User: The target is a DUF306 domain-containing protein from Mucilaginibacter: MKISFTYLTPALVLTIALLGGCAENKSANPAPLPSGTFSGEFRLLHRTPGFTNIDTIKAAIQLVLQNGTTFKVLGDTTNLHAGSTGHYSLNGGNLTFQDNTHGGAKTQLNGTYSYFYDGGGALQMVFNSADTLTLQYDLKKVN

The starting nanobody, numbered sequentially: DVQLQASGGGSVQAGGSLRLSCVASQNIFRFLFMGWYRQVPGSQRERVALISYSSTEYAGSVEGRFTISRDNAKNSIYLQMNNLKPEDSAVYYCRAADDSDYWGQGTQVTVSS

In silico complex, binder last:
């Protein structure tokens, strides 16, 4: 499970952008580009369409967004999520991450995410592929 | 915790329309799916409609008549119910799911002949 989801994530980033993310775009609140350190939970969620059972794998992570240009993932990066690093930007109302890490079988933070950011307290990011694979970052700012 | 508040039920004659609303106490952006279920006394709740990030699903008995939609800015989902029939009479419940499962209090829909 973990290995196949990890490799699917990078390949599906452009698919979300190509699908137009129409429903997701209406959900995003207007917000500035996130910056600072955020801590919380990364979730890998799998659902078979037509069924309501959700298989969930979680890791506690920290997301550092520096200078409005670079990012780093810290915390529990031993199994599920890679210790990702790279660049991020706001593109078309979504957050885009370019992950420069070679994480092997681990999930990388790469691609385009719909998000909610209230300007200082909460940062939530979602990548969804065909409603079968969802990556969630459910984070709060650390001061 | 997550609280879901359903509203918009009422009485209507067959062929009429109603619009149900479900408002969440937290951002619904977090939920993998939300949906509407209904229940008549003595029966189990049955699924009516589901909405996820990219798709919708309907029970066969309501397809073409009911439309589910989501407005994340208002933390709400809706069920537009058209061409209502007496067999649509039930208590309607909203549901939201991430790695946990949340249910709202019901709203009564009554369709008279």
């Amino acid at each position: 499970m973990k290995i196949s989801f990890t490799y699917l994530t990078p390949a599906l980033v452009l698919t979300i952008a190509l699908l137009g993310g129409c429903a997701e775009n209406k959900s995003a609140n207007p917000a500035p580009l996130p910056s600072g350190t955020f801590s919380g939970e990364f979730r890998l969620l799998h659902r078979t369409p037509g069924f309501t059972n959700i298989d969930t794998i979680k890791a506690a992570i920290q997301l550092v967004l520096q200078n409005g240009t670079t990012f780093k993932v810290l915390g529990d990066t031993t199994n599920l999520h890679a210790g990702s690093t790279g660049h991020y930007s706001l593109n078309g109302g979504n957050l885009t991450f370019q992950d420069n890490t070679h994480g092997g079988a681990k999930t990388q933070l790469n691609g385009t995410y719909s998000y909610f950011y209230d300007g200082g307290g909460a940062l939530q990011m979602v990548f969804n592929s065909a409603d079968t694979l969802t990556l969630q970052y459910d984070l709060k700012k650390v001061n | 915790d997550v609280q879901l508040q359903a509203s918009g039920g009422g009485s209507v004659q067959a062929g009429g329309s109603l619009r149900l609303s479900c408002v969440a106490s937290q951002n619904i952006f977090r939920f993998l799916f939300m949906g509407w279920y209904r229940q008549v006394p003595g029966s189990q709740r049955e699924r009516v409609a589901l909405i996820s990030y990219s798709s919708t699903e309907y029970a066969g008995s309501v397809e073409g008549r009911f439309t589910i939609s989501r407005d994340n800015a208002k933390n709400s989902i809706y069920l537009q119910m058209n061409n209502l029939k007496p067999e649509d009479s039930a208590v309607y419940y909203c549901r939201a799911a991430d790695d946990s499962d949340y249910w709202g209090q019901g709203t009564q829909v009554t369709v008279s002949s």

Model: Every structure and binding effect here is predicted by computation, with none measured in a laboratory.

User: Can S52Y be regarded as beneficial for engaging the target?

Model: Yes, it is predicted to be beneficial, and it enters the parent sequence. In CDR2, Ser52 hydrogen-bonds to target Asp131, whereas Tyr52 lies against both Asp131 and target Arg47. The broader ring may explain the gain, though the pose also shifts: binder Asp99 gains a salt bridge to target Arg43, and binder Glu57 loses one to Arg47.

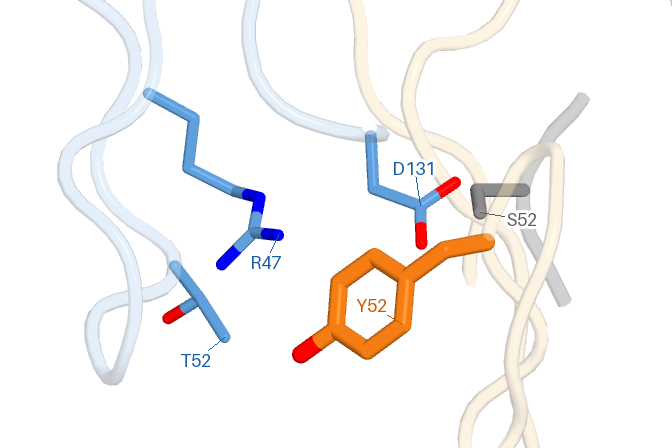
S52Y beside target Arg47, Thr52 and Asp131, with the old side chain gray, the new one orange and target residues blue. Here and below, any dashes link polar atoms that lie close in one sampled model; the description keeps to bonds found in a majority of the models.

User: In what direction, if any, would Y53F move binding?

Model: Downward, in the prediction. Without its hydroxyl, this CDR2 residue still touches target Asn128 and keeps its backbone hydrogen bond to Asp131. The pose shifts, but the contacts do not explain the loss.

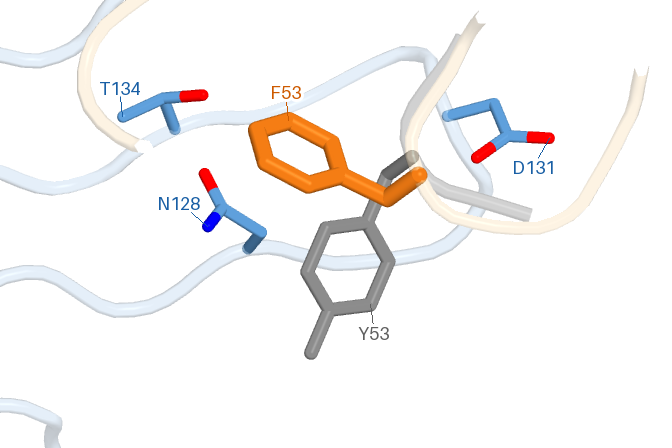
Y53F near target Asn128, Asp131 and Thr134, with the old binder overlaid on the new pose.

User: Is Y53G/S55R affinity-enhancing, affinity-reducing or neutral?

Model: Affinity-reducing, as modelled. Tyr53 and Ser55 both hydrogen-bond to target Asp131 in the parent. The variant sits differently, with Gly53 grazing target Asn79 and Arg55 forming a salt bridge to target Asp76. Either mutation could be dislodging CDR2.

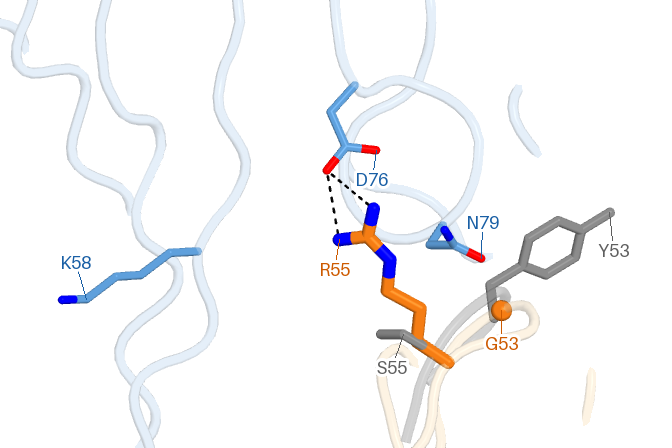
Y53G/S55R near target Lys58, Asp76 and Asn79, with the old binder overlaid on the new pose.

User: Does R30I/D98N sacrifice binding strength?

Model: No, predicted strength improves greatly, and both mutations join the parent sequence. In CDR1, Arg30 sits near the like charge of target Arg43. Ile30 removes that pairing, keeps the backbone hydrogen bond to target Gln136, and nestles against Gln124, Gln136 and Asp138. In CDR3, Asp98 hardly reaches the target, while Asn98 hydrogen-bonds to Gln136. Neutral side chains seem to suit this patch, though the credit cannot be divided.

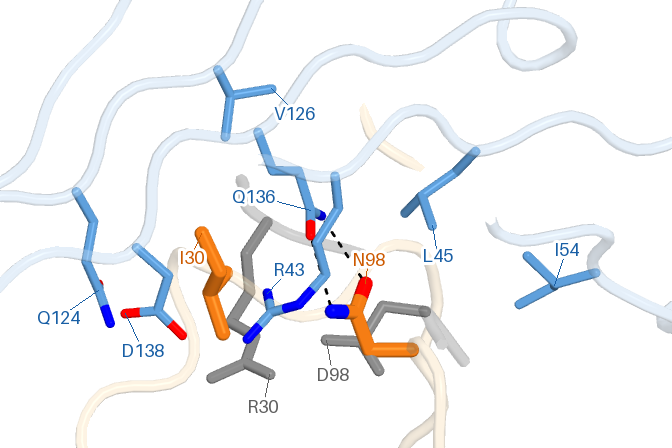
R30I/D98N among target Arg43, Gln124, Gln136 and Asp138.

User: Is I30R/S55R predicted to be the better binder?

Model: No, it is predicted to be far worse, and no reliable pose emerges. It replaces both the snug Ile30 and Ser55, a hydrogen-bonding partner of target Asp131. Renewed repulsion from target Arg43 or crowding at Asp131 could contribute, but neither can be confirmed.

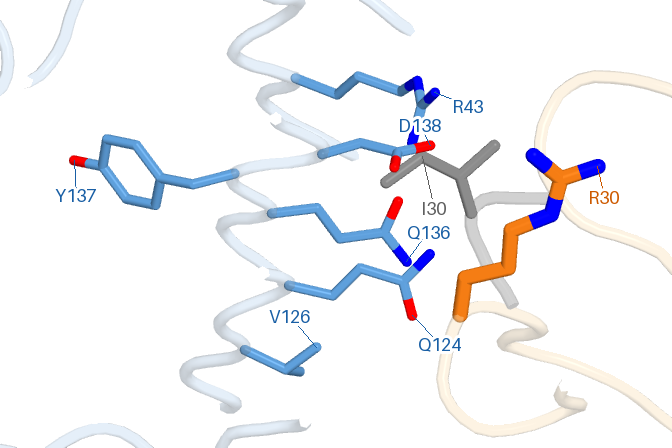
The I30R mutation with target Arg43, Gln124, Gln136 and Asp138.

User: Does I30L/Y53H confer improved recognition of the target?

Model: No, predicted recognition worsens sharply. Leu30 keeps the contacts of Ile30. Tyr53 in this parent touches target Val126, Asn128 and Thr134 and hydrogen-bonds to Gln136, but the shorter His53 loses Thr134 and Gln136. That makes histidine the likelier cause, without clearing leucine.

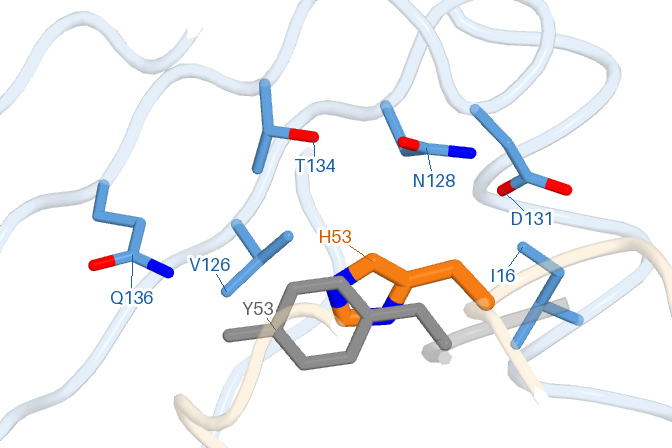
The Y53H mutation with target Val126, Asn128, Thr134 and Gln136.

User: Can N27F be regarded as beneficial?

Model: No, it is predicted to be strongly detrimental. In CDR1, Asn27 touches target Phe116 and hydrogen-bonds to Gln124. Phe27 gives up that bond while contacting Phe116, Asp118 and Ala122. The pose shifts, and binder Ile30 leaves target Asp138 while Tyr52 loses a hydrogen bond to target Arg47. These losses may outweigh the ring's added contact.

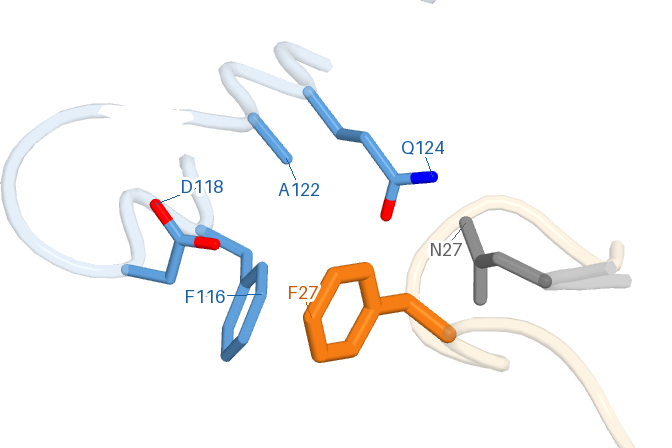
N27F beside target Phe116, Asp118, Ala122 and Gln124.

User: In what direction would N27F/F33L move binding?

Model: Upward, by prediction, and the pair is carried into the parent sequence. Phe27 again gives up the Gln124 bond and rests on target Phe116 and Ala122. Also in CDR1, Phe33 touches target Thr52 and Ile54, while Leu33 touches only Thr52, to which binder Arg95 now hydrogen-bonds. Since N27F alone fares badly, F33L makes the difference in this background, perhaps because a smaller side chain lets the loop accommodate Phe27 without shifting the pose.

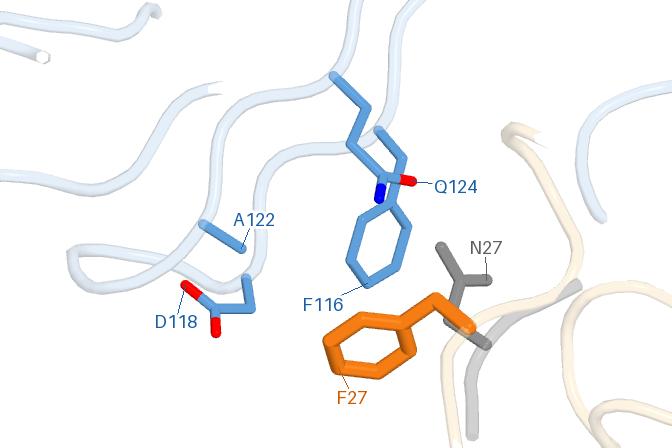
N27F, in the double variant, beside target Phe116, Asp118, Ala122 and Gln124.

User: How would you classify the effect of L32R/S54P on affinity?

Model: Strongly affinity-reducing, as computed. Leu32 in CDR1 lies against target Leu45, Ile54 and Asp131, but Arg32 finds no lasting partner. Ser54 in CDR2 hydrogen-bonds to target Asn128 and Asp131, while Pro54, lacking both a hydroxyl and a backbone NH, only brushes Asn128. The pose shifts, and either the lost hydrophobic contact or the lost bonds could be responsible.

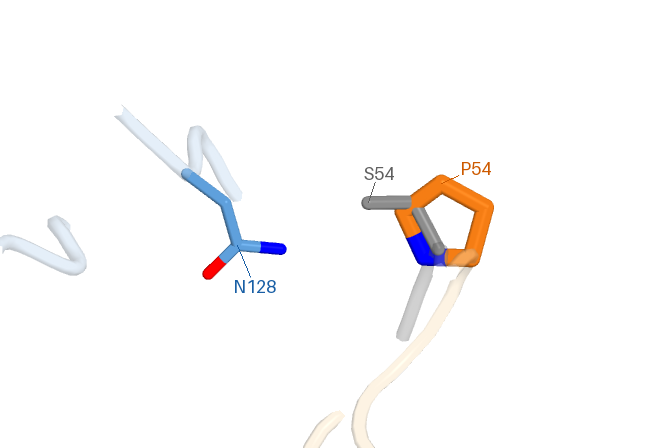
The S54P mutation near target Asn128, with the old binder overlaid on the new pose.

User: Does S55G sacrifice binding strength?

Model: Yes, predicted strength is sacrificed. Ser55 hydrogen-bonds to target Asp131 through both side chain and backbone, and Gly55 makes neither bond. A small hydroxyl donor appears well matched to that carboxylate, and glycine may also loosen the loop.

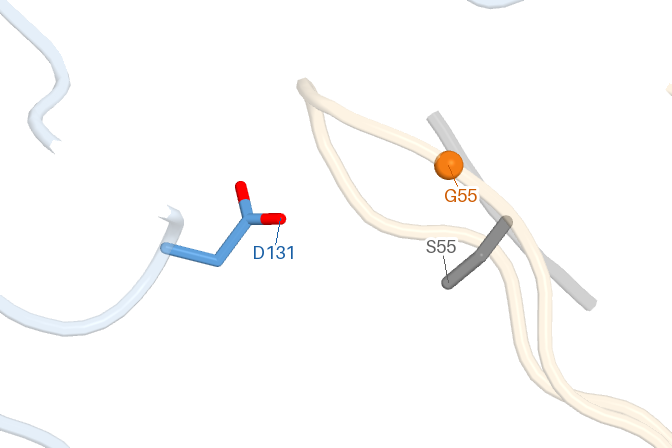
S55G beside target Asp131.

User: Is the Y53T variant predicted to bind better?

Model: No, it is predicted to bind much worse. Thr53 adds a hydrogen bond to target Asp131 but loses tyrosine's contacts with Val126, Thr134 and Gln136. The pose shifts, and binder Ile30 comes away from target Gln124, Gln136 and Asp138. With phenylalanine also faring worse, the position seems to need both ring and hydroxyl.

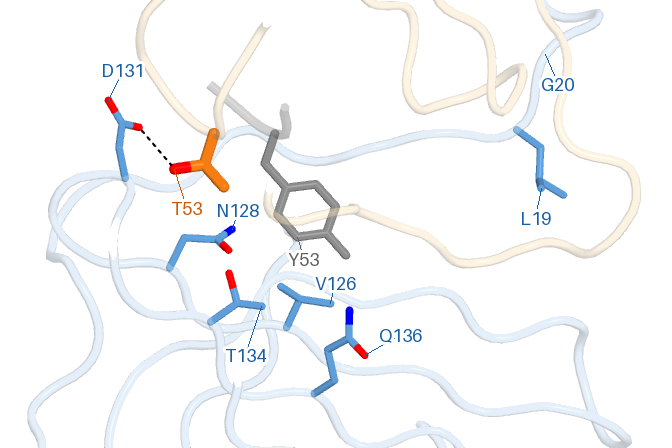
Y53T among target Val126, Asn128, Asp131, Thr134 and Gln136.

User: Does I30R/N98D confer improved recognition?

Model: No, modelled recognition worsens greatly. Restoring these starting residues shifts the pose, returns Arg30 to the vicinity of target Arg43 and removes isoleucine's close fit. Asp98 loses the hydrogen bond to target Gln136. This supports the Ile30 and Asn98 pair, still without separating their contributions.

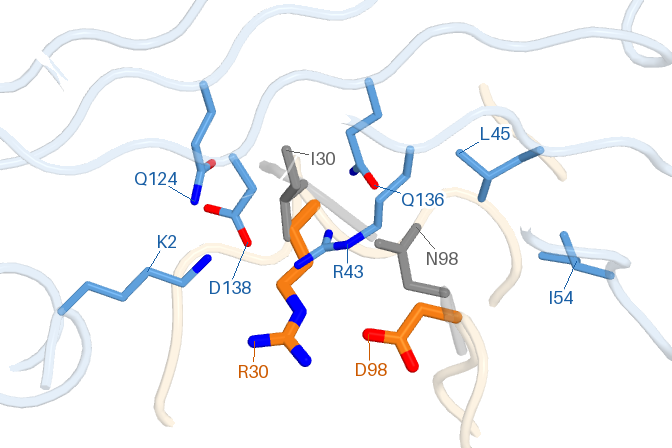
I30R/N98D among target Arg43, Gln124, Gln136 and Asp138.

User: Can Y52K/D99F be regarded as beneficial for engagement?

Model: No, it is predicted to be highly detrimental, leaving the binder's placement uncertain. In the parent, Tyr52 lies against target Arg47, and Asp99 in CDR3 forms salt bridges with target Arg43 and Lys58. Lysine might be repelled by Arg47, and phenylalanine cannot form those bridges, so either change is a plausible cause.

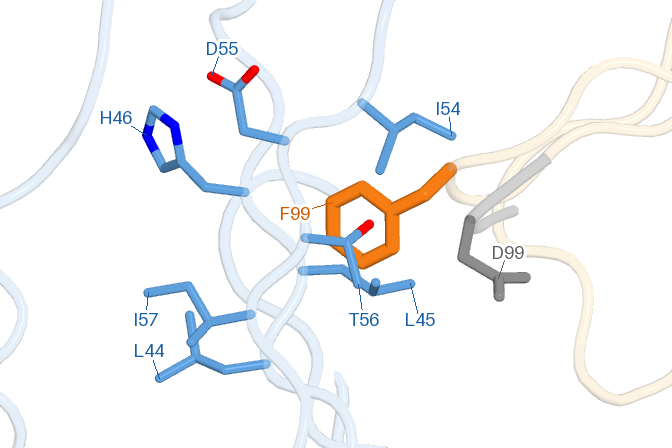
The D99F mutation near target Leu45, Ile54 and Thr56, with the variant overlaid on the parent's pose.

User: In what direction, if any, would F29H move binding?

Model: Steeply downward, according to the prediction. Phe29 in CDR1 sits against target Ser114, Tyr115, Phe116, Gln124 and Val126. His29 keeps all of these and adds hydrogen bonds to Ser114 and the Tyr115 backbone, so lost contacts are not the explanation. Burying a polar ring on this partly hydrophobic patch may cost more than the bonds repay.

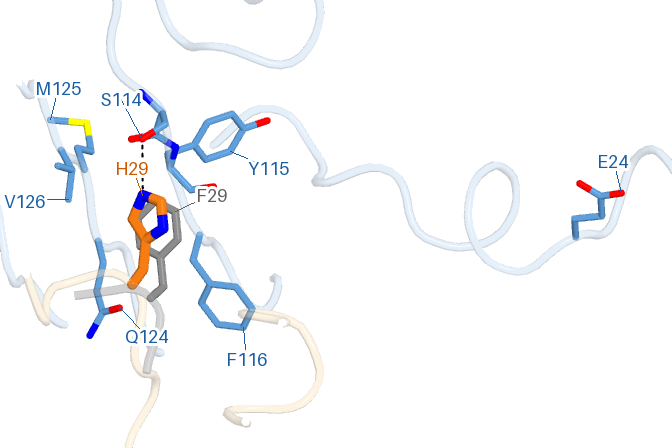
F29H among target Ser114, Tyr115, Phe116, Gln124 and Val126.

User: Is L32N/S54R affinity-enhancing, affinity-reducing or neutral?

Model: It is predicted to be strongly affinity-reducing, with no dependable pose. Asparagine is presumably a poorer partner than leucine for target Leu45 and Ile54, and arginine may be too bulky where Ser54 bonds to target Asn128 and Asp131. The two effects cannot be told apart.

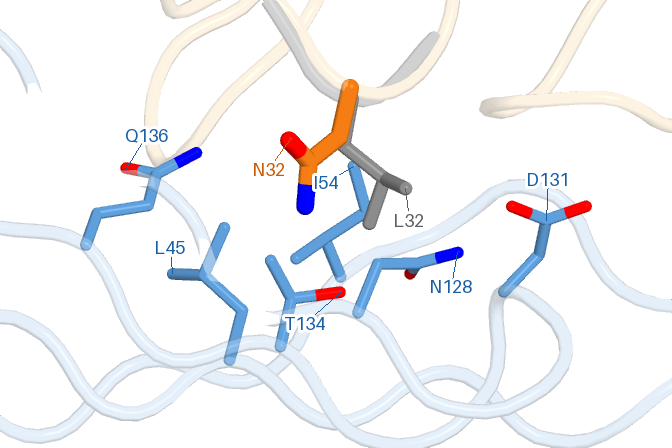
The L32N mutation near target Leu45, Ile54 and Asp131, with the variant overlaid on the parent's pose.

User: Which design is best overall, and what does this target want from a binder?

Model: The best carries N27F/R30I/F33L/S52Y/D98N, has a confidently modelled interface and is predicted to bind far better than the start.

Its sequence: DVQLQASGGGSVQAGGSLRLSCVASQFIFIFLLMGWYRQVPGSQRERVALIYYSSTEYAGSVEGRFTISRDNAKNSIYLQMNNLKPEDSAVYYCRAANDSDYWGQGTQVTVSS

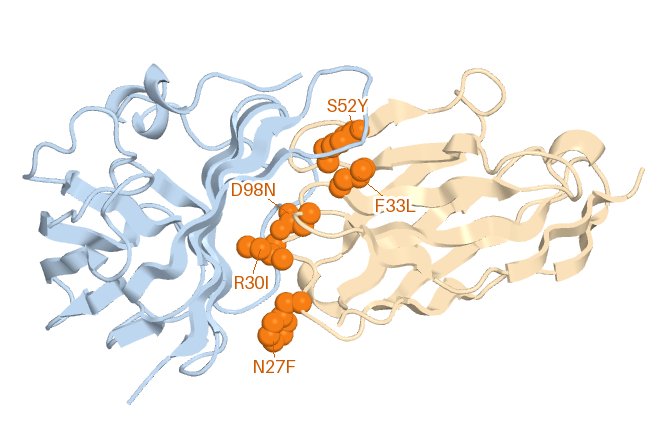
The final complex, with the target pale blue, the binder pale orange and side chains that differ from the start as orange spheres.

The predictions favor a hydrophobic CDR1: Phe29 on the target strand around Tyr115, Ile30 against Gln124, Gln136 and Asp138, and Leu32 on Leu45 and Ile54. Phe27 beside target Phe116 is favored only in combination with Leu33.

In CDR2, they favor Tyr52 against target Arg47, Tyr53 reaching Val126, Thr134 and Gln136, and small hydrogen-bonding serines at 54 and 55 around Asp131. In CDR3, the favored design pairs neutral Asn98 with target Gln136 and acidic Asp99 with Arg43 and Lys58.

The predictions argue against histidine at binder position 29, replacing Tyr53 and stripping Ser55 of its side chain. Every variant introducing arginine or lysine also fares worse, although each carries a second mutation. Extra hydrogen bonds, as with His29 and Thr53, do not by themselves improve predicted binding.